# Binding a methylmalonyl-CoA epimerase with a helical minibinder

A tryptophan sits in a loop of methylmalonyl-CoA epimerase from a Candidatus Aminicenantes bacterium, just ahead of a glycine and two glutamates. It belongs to a binding site that mixes charged loops with hydrophobic side chains on strands and helices. The binder is a helical protein of 93 residues.

Target sequence (possibly one domain of the enzyme): MKIKKIDHIGIAVENLEASLEYWADKLGLERGESEAIPERGVKVAYLYPEKGPALEFITPWGEESPVRKFLENRGEGVHHLCFKVENLKAVMAELKEKGLSFLQEEPVRGAAGAQVAFIHPRVFNGVLLEFKEKKPKKEVKDKRK

Starting binder: GDDDAIEEIADAFIYMLTQLFANPDDDIEEPQRLIRALQRARSEDDLEAVLDEMKRQGHKDIDAALRNLQRLAEESGDPELQRLLERVRRRFQ

Backbone model:
Amino acid sequence: MKIKKIDHIGIAVENLEASLEYWADKLGLERGESEAIPERGVKVAYLYPEKGPALEFITPWGEESPVRKFLENRGEGVHHLCFKVENLKAVMAELKEKGLSFLQEEPVRGAAGAQVAFIHPRVFNGVLLEFKEKKPKKEVKDKRK
Amino acid sequence: GDDDAIEEIADAFIYMLTQLFANPDDDIEEPQRLIRALQRARSEDDLEAVLDEMKRQGHKDIDAALRNLQRLAEESGDPELQRLLERVRRRFQ
């Protein structure tokens, strides 16, 4: 098992801009970039503490968004936790041998072209787990151009 | 080519289905089956078969997701994706 670190904590919110302003002002977090990812139905933005994982804020984008269903069912709050790993296929194989099941059979492209895979929240105490490979490509942003 | 365009549409739906699993009330087996079928899609027919199944199972957001992808494809200037999306969307109108 080669988990490098917690990459980010995803937080679902109703009003992205209001939440970013409030969190950054009250907690002194550094504002990163905001970006719409239409093919995923989300808009994302990052806040950074001095050290440790980023906070990835997500909000619905477009006519339909799976984040809207989350907000309706669970309200605003922590949506997912992401671990950064060196070799995603190797980690997936190891966890499958331990009896865990990923939603994906193989890694899939996530935001910025990163290779990712997910484990359903029922497996880890209601937490949706994302595993992200260390050296992602930024395909999503480039392809929108 | 068409392989890249099929993968792009499949990836978007895989991501959408994955985000729906943040609801602990949903069954694990159905979403896994659909996601894995999308990962295995190698042709337009394969892709459309999975989308048909998603529609039959009550996923109401397929057309909206395809419209969002169409707008992205137009903005990016990806003609292979645009052509594929035009064909796929006609099926789900």

All structures and outcomes here reflect a computational model's reading of the interface, and none is a laboratory measurement.

Initially, binder helix 1 runs past target R40, P66, V108 and F118. Helix 2 follows the target loop from S101 to E106, while helix 4 meets target E39, E63, E64 and the tryptophan, W61. Every substitution is in the binder, and each mutant is made from and compared with the reference, the best design up to that point.

Mutant 1. With I14Y/I28Y/Q32M/S76E, predicted affinity decreases, and the binder has no reliable placement. In the reference, binder I14 rests on target V108, I28 on target H120 and R122, and Q32 hydrogen-bonds to target S101 and the F102 backbone. S76 has no steady partner. Tyrosines add bulk and methionine lacks glutamine's amide, but no single substitution can be blamed. The starting design remains the reference.

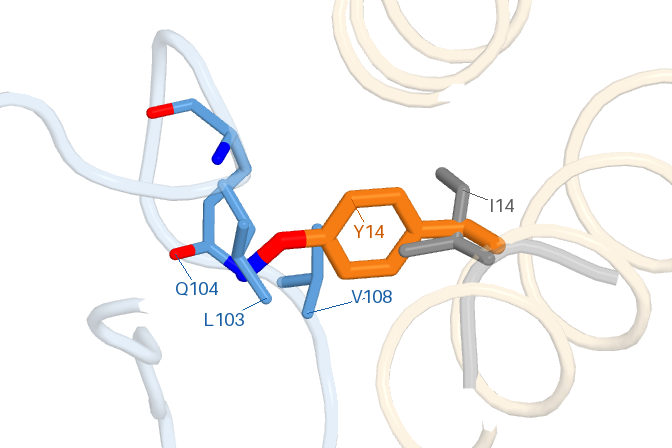
I14Y near target L103, Q104 and V108, with the old side chain gray, the new one orange and target residues blue. Here and below, any dashes link polar atoms that lie close in one sampled model; only those that persist from model to model count as bonds in the text.

Mutant 2. N23G increases predicted affinity. In the loop after helix 1, the asparagine only grazes target N73; the glycine lightly meets target R74, H120 and P121. Binder D27 also gains a backbone hydrogen bond to target H120. Glycine's freedom to bend may let the loop settle against the target. This becomes the reference.

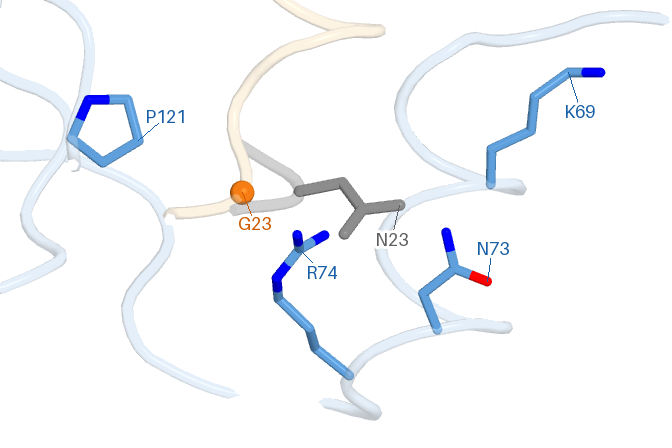
N23G with target K69, N73, R74 and P121.

Mutant 3. D11Q/F21L lowers predicted affinity and leaves the pose uncertain. Both positions are in helix 1, where D11 packs against target V108 and forms a salt bridge with R109, and the F21 backbone hydrogen-bonds to target H120. Neutral glutamine cannot keep a salt bridge, a possible cost that this pair does not isolate. The pair is dropped.

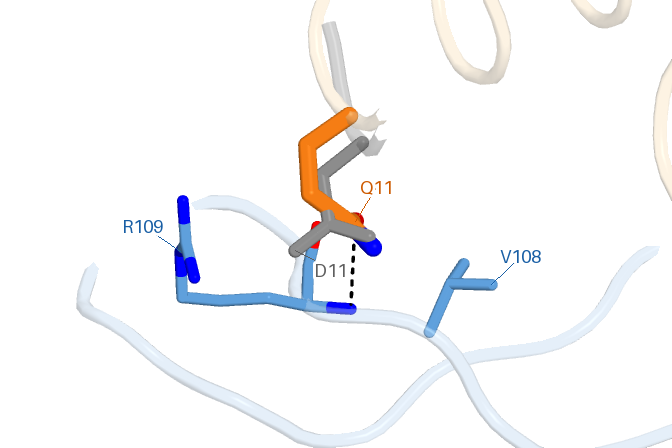
D11Q beside target V108 and R109.

Mutant 4. Predicted affinity is essentially unchanged by R40K/L72V, so the reference stays. On helix 2, lysine does not keep binder R40's salt bridge to target E105, but binder R36 forms one, perhaps compensating. On helix 4, valine touches target P38 where leucine touched E39. Binder P31 and N68 lose their packing on target L103 and W61, respectively.

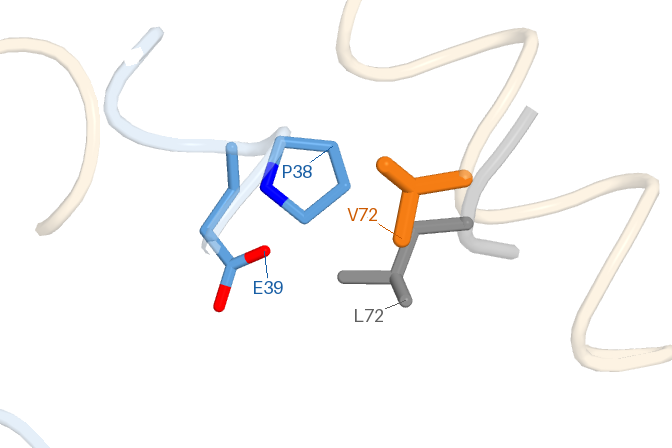
L72V next to target P38 and E39.

Mutant 5. H59Y brings a large decrease in predicted affinity, with no trustworthy pose, and is discarded. This binder loop histidine has no consistent contact with the target, so contacts do not explain the result. The larger ring might disturb the binder's own fold.

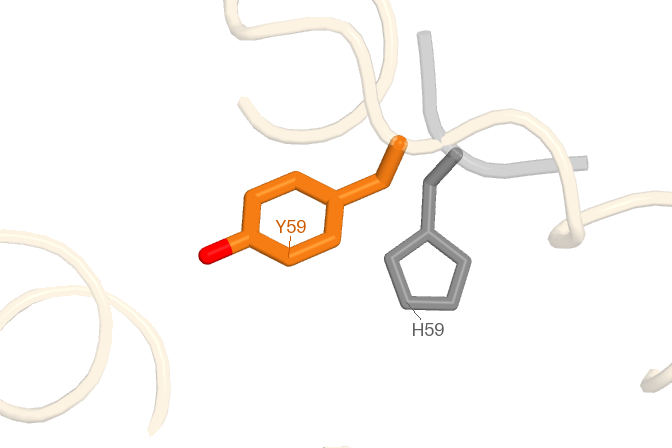
H59Y, with no target residue close enough to draw.

Mutant 6. For T18A, predicted affinity decreases sharply and the model cannot place the binder with confidence. The threonine on helix 1 lies against target L103 and F118 while hydrogen-bonding to Q104. Its methyl and hydroxyl suit this partly greasy, partly polar spot, and alanine probably fills neither role. T18 stays.

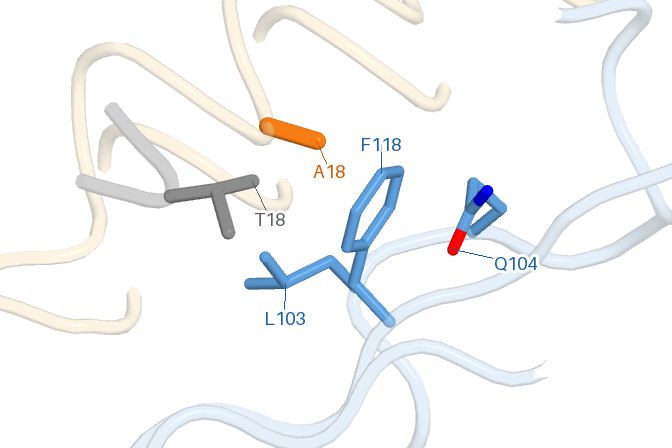
T18A among target L103, Q104 and F118.

Mutant 7. Q32E decreases predicted affinity greatly, leaving no dependable pose. On helix 2, the glutamine packs against target L103 and hydrogen-bonds to S101 and the F102 backbone. Glutamate has nearly the same shape, but it is charged and cannot donate a hydrogen bond, which likely makes it a poorer partner for this loop. The glutamine is retained.

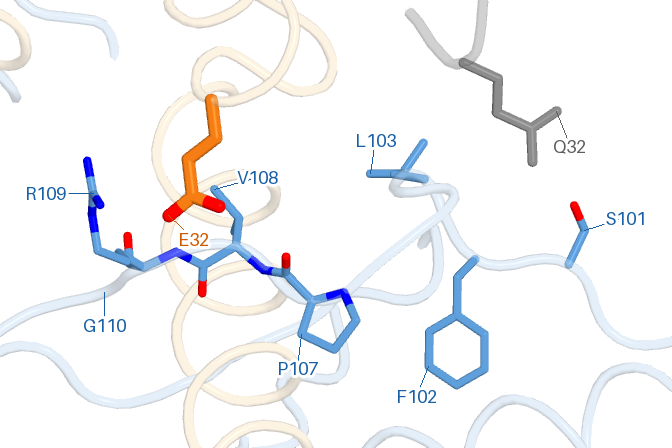
Q32E, with the mutant laid onto the earlier design's pose, near target S101, F102, L103 and V108.

Mutant 8. N68K causes a steep drop in predicted affinity, and the binding mode is unresolved. From helix 4, the asparagine touches target P38 and W61 and hydrogen-bonds to the P38 backbone. Although target glutamates are nearby, a long, charged lysine may be unable to replace a compact amide so close to the backbone. The reference is unchanged.

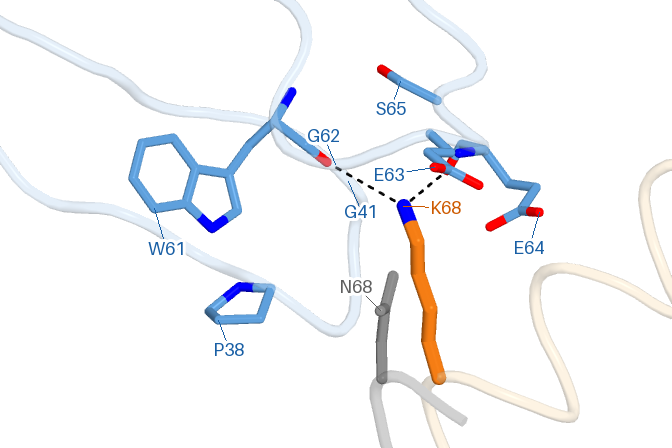
N68K with target P38, W61, E63 and E64.

Mutant 9. Predicted affinity increases with E7Q/L72Y, and both are carried forward. On helix 1, position 7 gives up its salt bridge to target R109, while Y72 rests on target E39 as leucine did. Binder A12 and Y15 lose contact with target E39 and F118, respectively. Tyrosine's broader surface might help, but these contacts do not account for the gain, and neither substitution is tested alone.

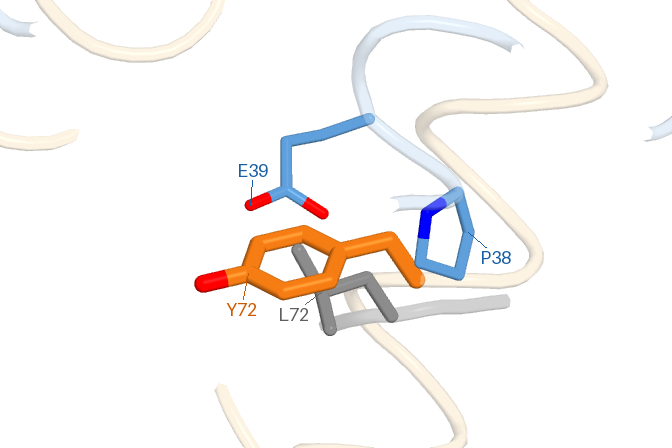
L72Y beside target P38 and E39.

Mutant 10. R36E decreases predicted affinity. The arginine on helix 2 hydrogen-bonds to target S101 and the F102 backbone and lies along E105. Glutamate loses those bonds and puts a negative charge beside target E105, which is probably repulsive. Binder Q32 also loses its bond to target S101, and a new salt bridge from binder D61 to target K69 does not rescue the mutant. R36 is kept.

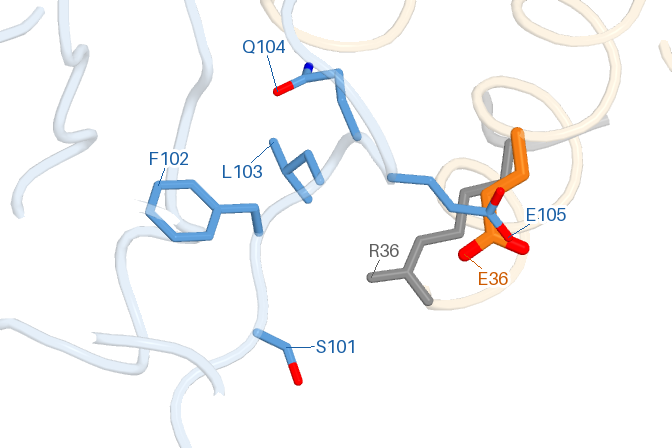
R36E against target S101, F102 and E105.

Mutant 11. With Q19D/Y72E, predicted affinity decreases heavily and no convincing pose emerges. Binder Q19, on helix 1, packs against target P66 and hydrogen-bonds to H79, while binder Y72 rests on target E39. The substitutions would bring one carboxylate into largely hydrophobic surroundings and another close to a like charge. Either could be responsible, and neither is adopted.

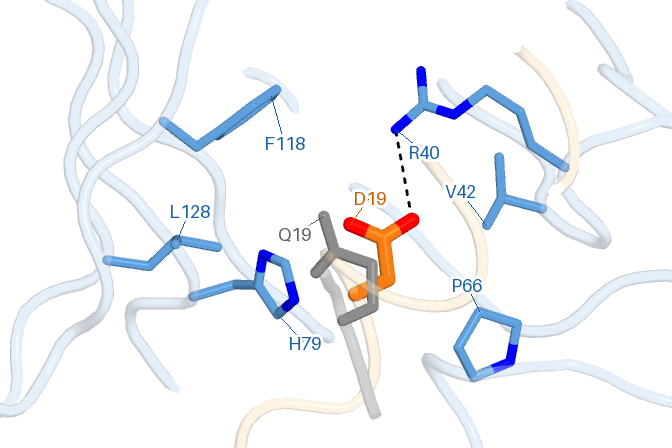
Q19D among target V42, P66, H79, F118 and L128.

Mutant 12. F21L/D61K/A64G/L69H raises predicted affinity and becomes the reference. Where binder F21 offered a backbone hydrogen bond to target H120, leucine packs against target L103, H120 and P121. In the loop before helix 4, K61 turns a like-charge encounter with target E64 into a salt bridge. Binder G64 only brushes that glutamate, and H69 keeps leucine's contact with target E39. Binder Q19 and A22 gain packing on target H79 and F70, respectively. Better packing and charge matching are plausible causes, but the credit belongs to the group. F21L also appears in mutant 3, so its effect cannot be read from either mutant alone.

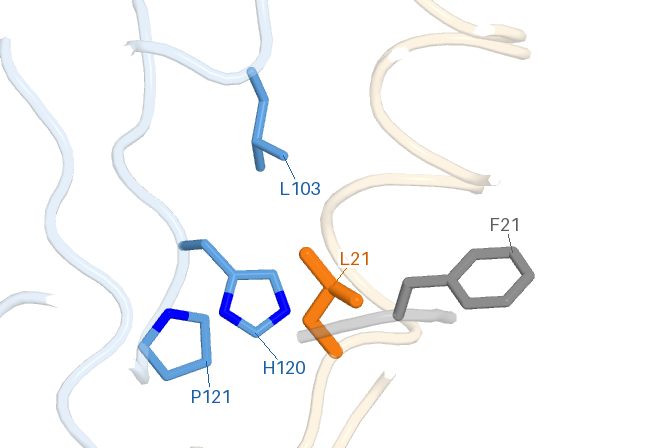
F21L with target L103, H120 and P121.

Mutant 13. Q32E, now in the newer reference, decreases predicted affinity, though less severely than in mutant 7. The glutamate still touches target L103 and finds a salt bridge with R122, but the hydrogen bonds to target S101 and F102 are gone. Binder P24 also loses its hold on target R122. Despite added contacts from binder A22 and D27, the amide again appears to suit this site better, and it stays.

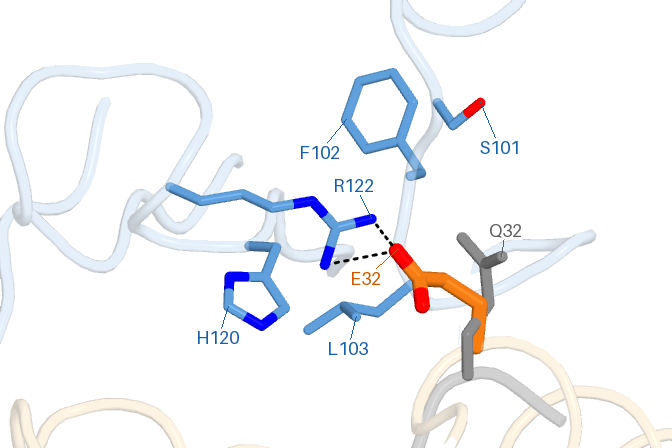
Q32E near target S101, F102, L103 and R122.

Mutant 14. A large decrease in predicted affinity follows Q39N/N68V, along with an unreliable pose. From helix 2, binder Q39 packs on target Q104 and V108 and hydrogen-bonds to the backbone of E105 and E106. Binder N68 here touches target W61 and bonds to the E64 backbone. Asparagine may be too short at 39, and valine's side chain cannot hydrogen-bond at 68. Their effects cannot be separated, and both are set aside.

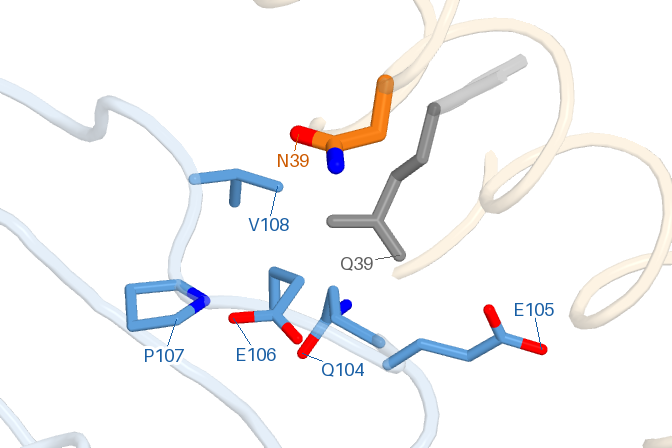
Q39N alongside target Q104, E105, E106 and V108.

Mutant 15. Under M16I, predicted affinity decreases substantially. Isoleucine keeps this helix 1 position's contact with target P66 and adds one with target R40. However, binder T18 loses its hydrogen bond to target Q104, and Q19 loses packing and a backbone bond to target H79. A branched side chain may shift the helix where flexible methionine fits. M16 remains.

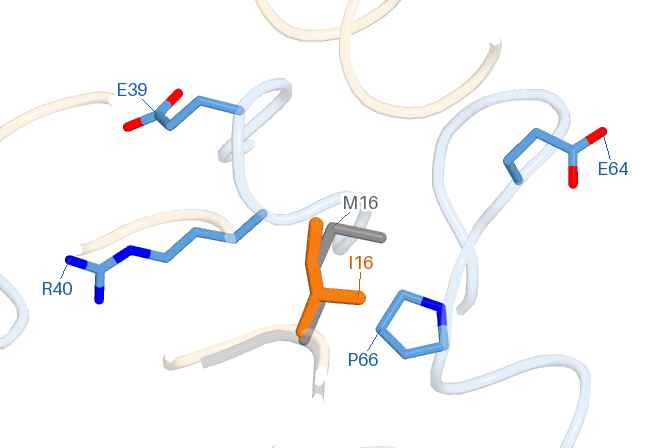
M16I between target R40 and P66.

Mutant 16. E8P lowers predicted affinity and is not kept. The glutamate on helix 1 forms a salt bridge with target R109, although it also sits near the like-charged target E39. Proline has no steady partner and tends to distort helices, either of which could matter. Binder A22 loses its backbone bond to target R74, while R67 and N68 gain contacts around target G62 and E63.

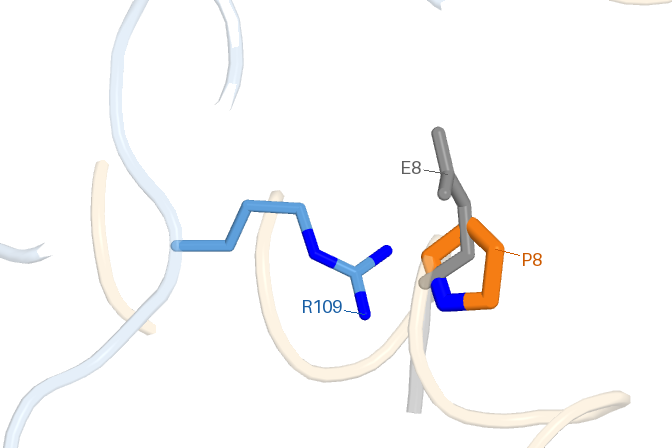
E8P near target R109.

Mutant 17. Predicted affinity increases for K60L, making it the reference. The lysine, in the loop before helix 4, has no stable target contact, whereas leucine packs against target E64, presumably along its nonpolar carbons. Farther away, binder A22 gains packing on target H79 and L128, and P24 on R74, though backbone bonds to target R74 and R122 disappear. The benefit may therefore include a wider repositioning.

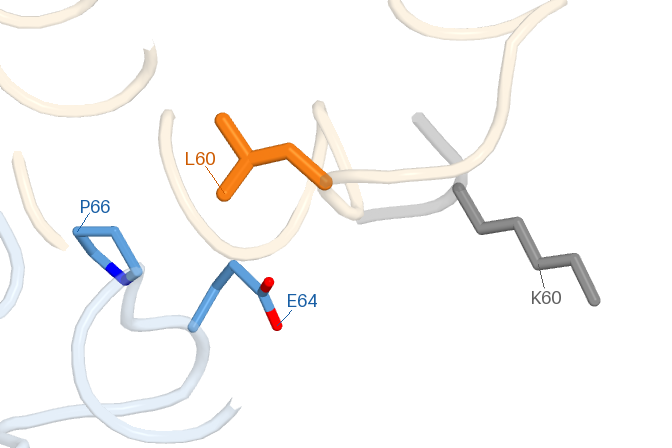
K60L, with the old binder laid onto the new pose, beside target E64 and P66.

Mutant 18. P24A increases predicted affinity and is carried forward. In the loop after helix 1, proline packs against target R74, which alanine merely skims. Less contact does not explain the gain, but releasing proline's backbone constraint may let the loop fit more comfortably.

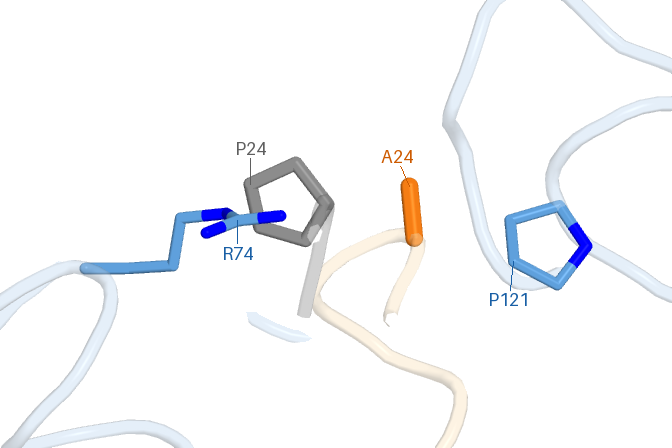
P24A near target R74 and P121.

Mutant 19. Q19L leaves predicted affinity about level, and the reference stands. Like glutamine, leucine packs against target P66 and H79, now with a backbone hydrogen bond to H79. Binder I28 gains contact with target H120 and R122, while L21 loses target P121. Position 19 apparently does not need its amide if a similarly sized, uncharged side chain fills the space.

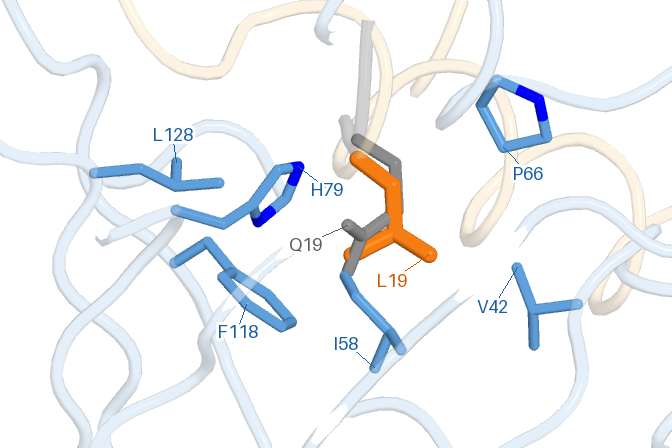
Q19L among target V42, I58, P66, H79, F118 and L128.

The best design overall is mutant 18, carrying E7Q/F21L/N23G/P24A/K60L/D61K/A64G/L69H/L72Y. Its predicted affinity is far higher than the starting design's, and its interface is modelled with confidence.

Final binder: GDDDAIQEIADAFIYMLTQLLAGADDDIEEPQRLIRALQRARSEDDLEAVLDEMKRQGHLKIDGALRNHQRYAEESGDPELQRLLERVRRRFQ

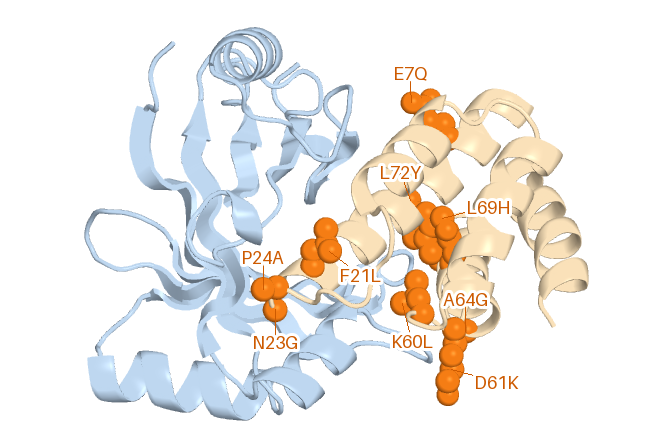
The whole final complex, with the target pale blue, the binder pale orange and side chains that differ from the start as orange spheres.

On binder helix 1, the predictions favor flexible M16 against target P66, threonine at 18 by target F118, and uncharged glutamine or leucine at 19 by target H79. Binder L21 and A22 extend the packing to target L103, P121, F70 and L128, and the following loop does better with small residues, G23 and A24.

On helix 2, they favor hydrogen-bond donors facing the target's S101 to E106 loop, namely Q32 and R36, with Q39 supported less directly. Near target E64, leucine at binder position 60 helps, and N68 supplies a compact amide beside target W61. Binder K61, H69 and Y72 face target glutamates, but their support comes only from combined substitutions.

The predictions argue against glutamate at binder positions 32 and 36, proline at 8, isoleucine at 16, alanine at 18, tyrosine at 59 and lysine at 68, and they cast doubt on pairing acidic residues at 19 and 72.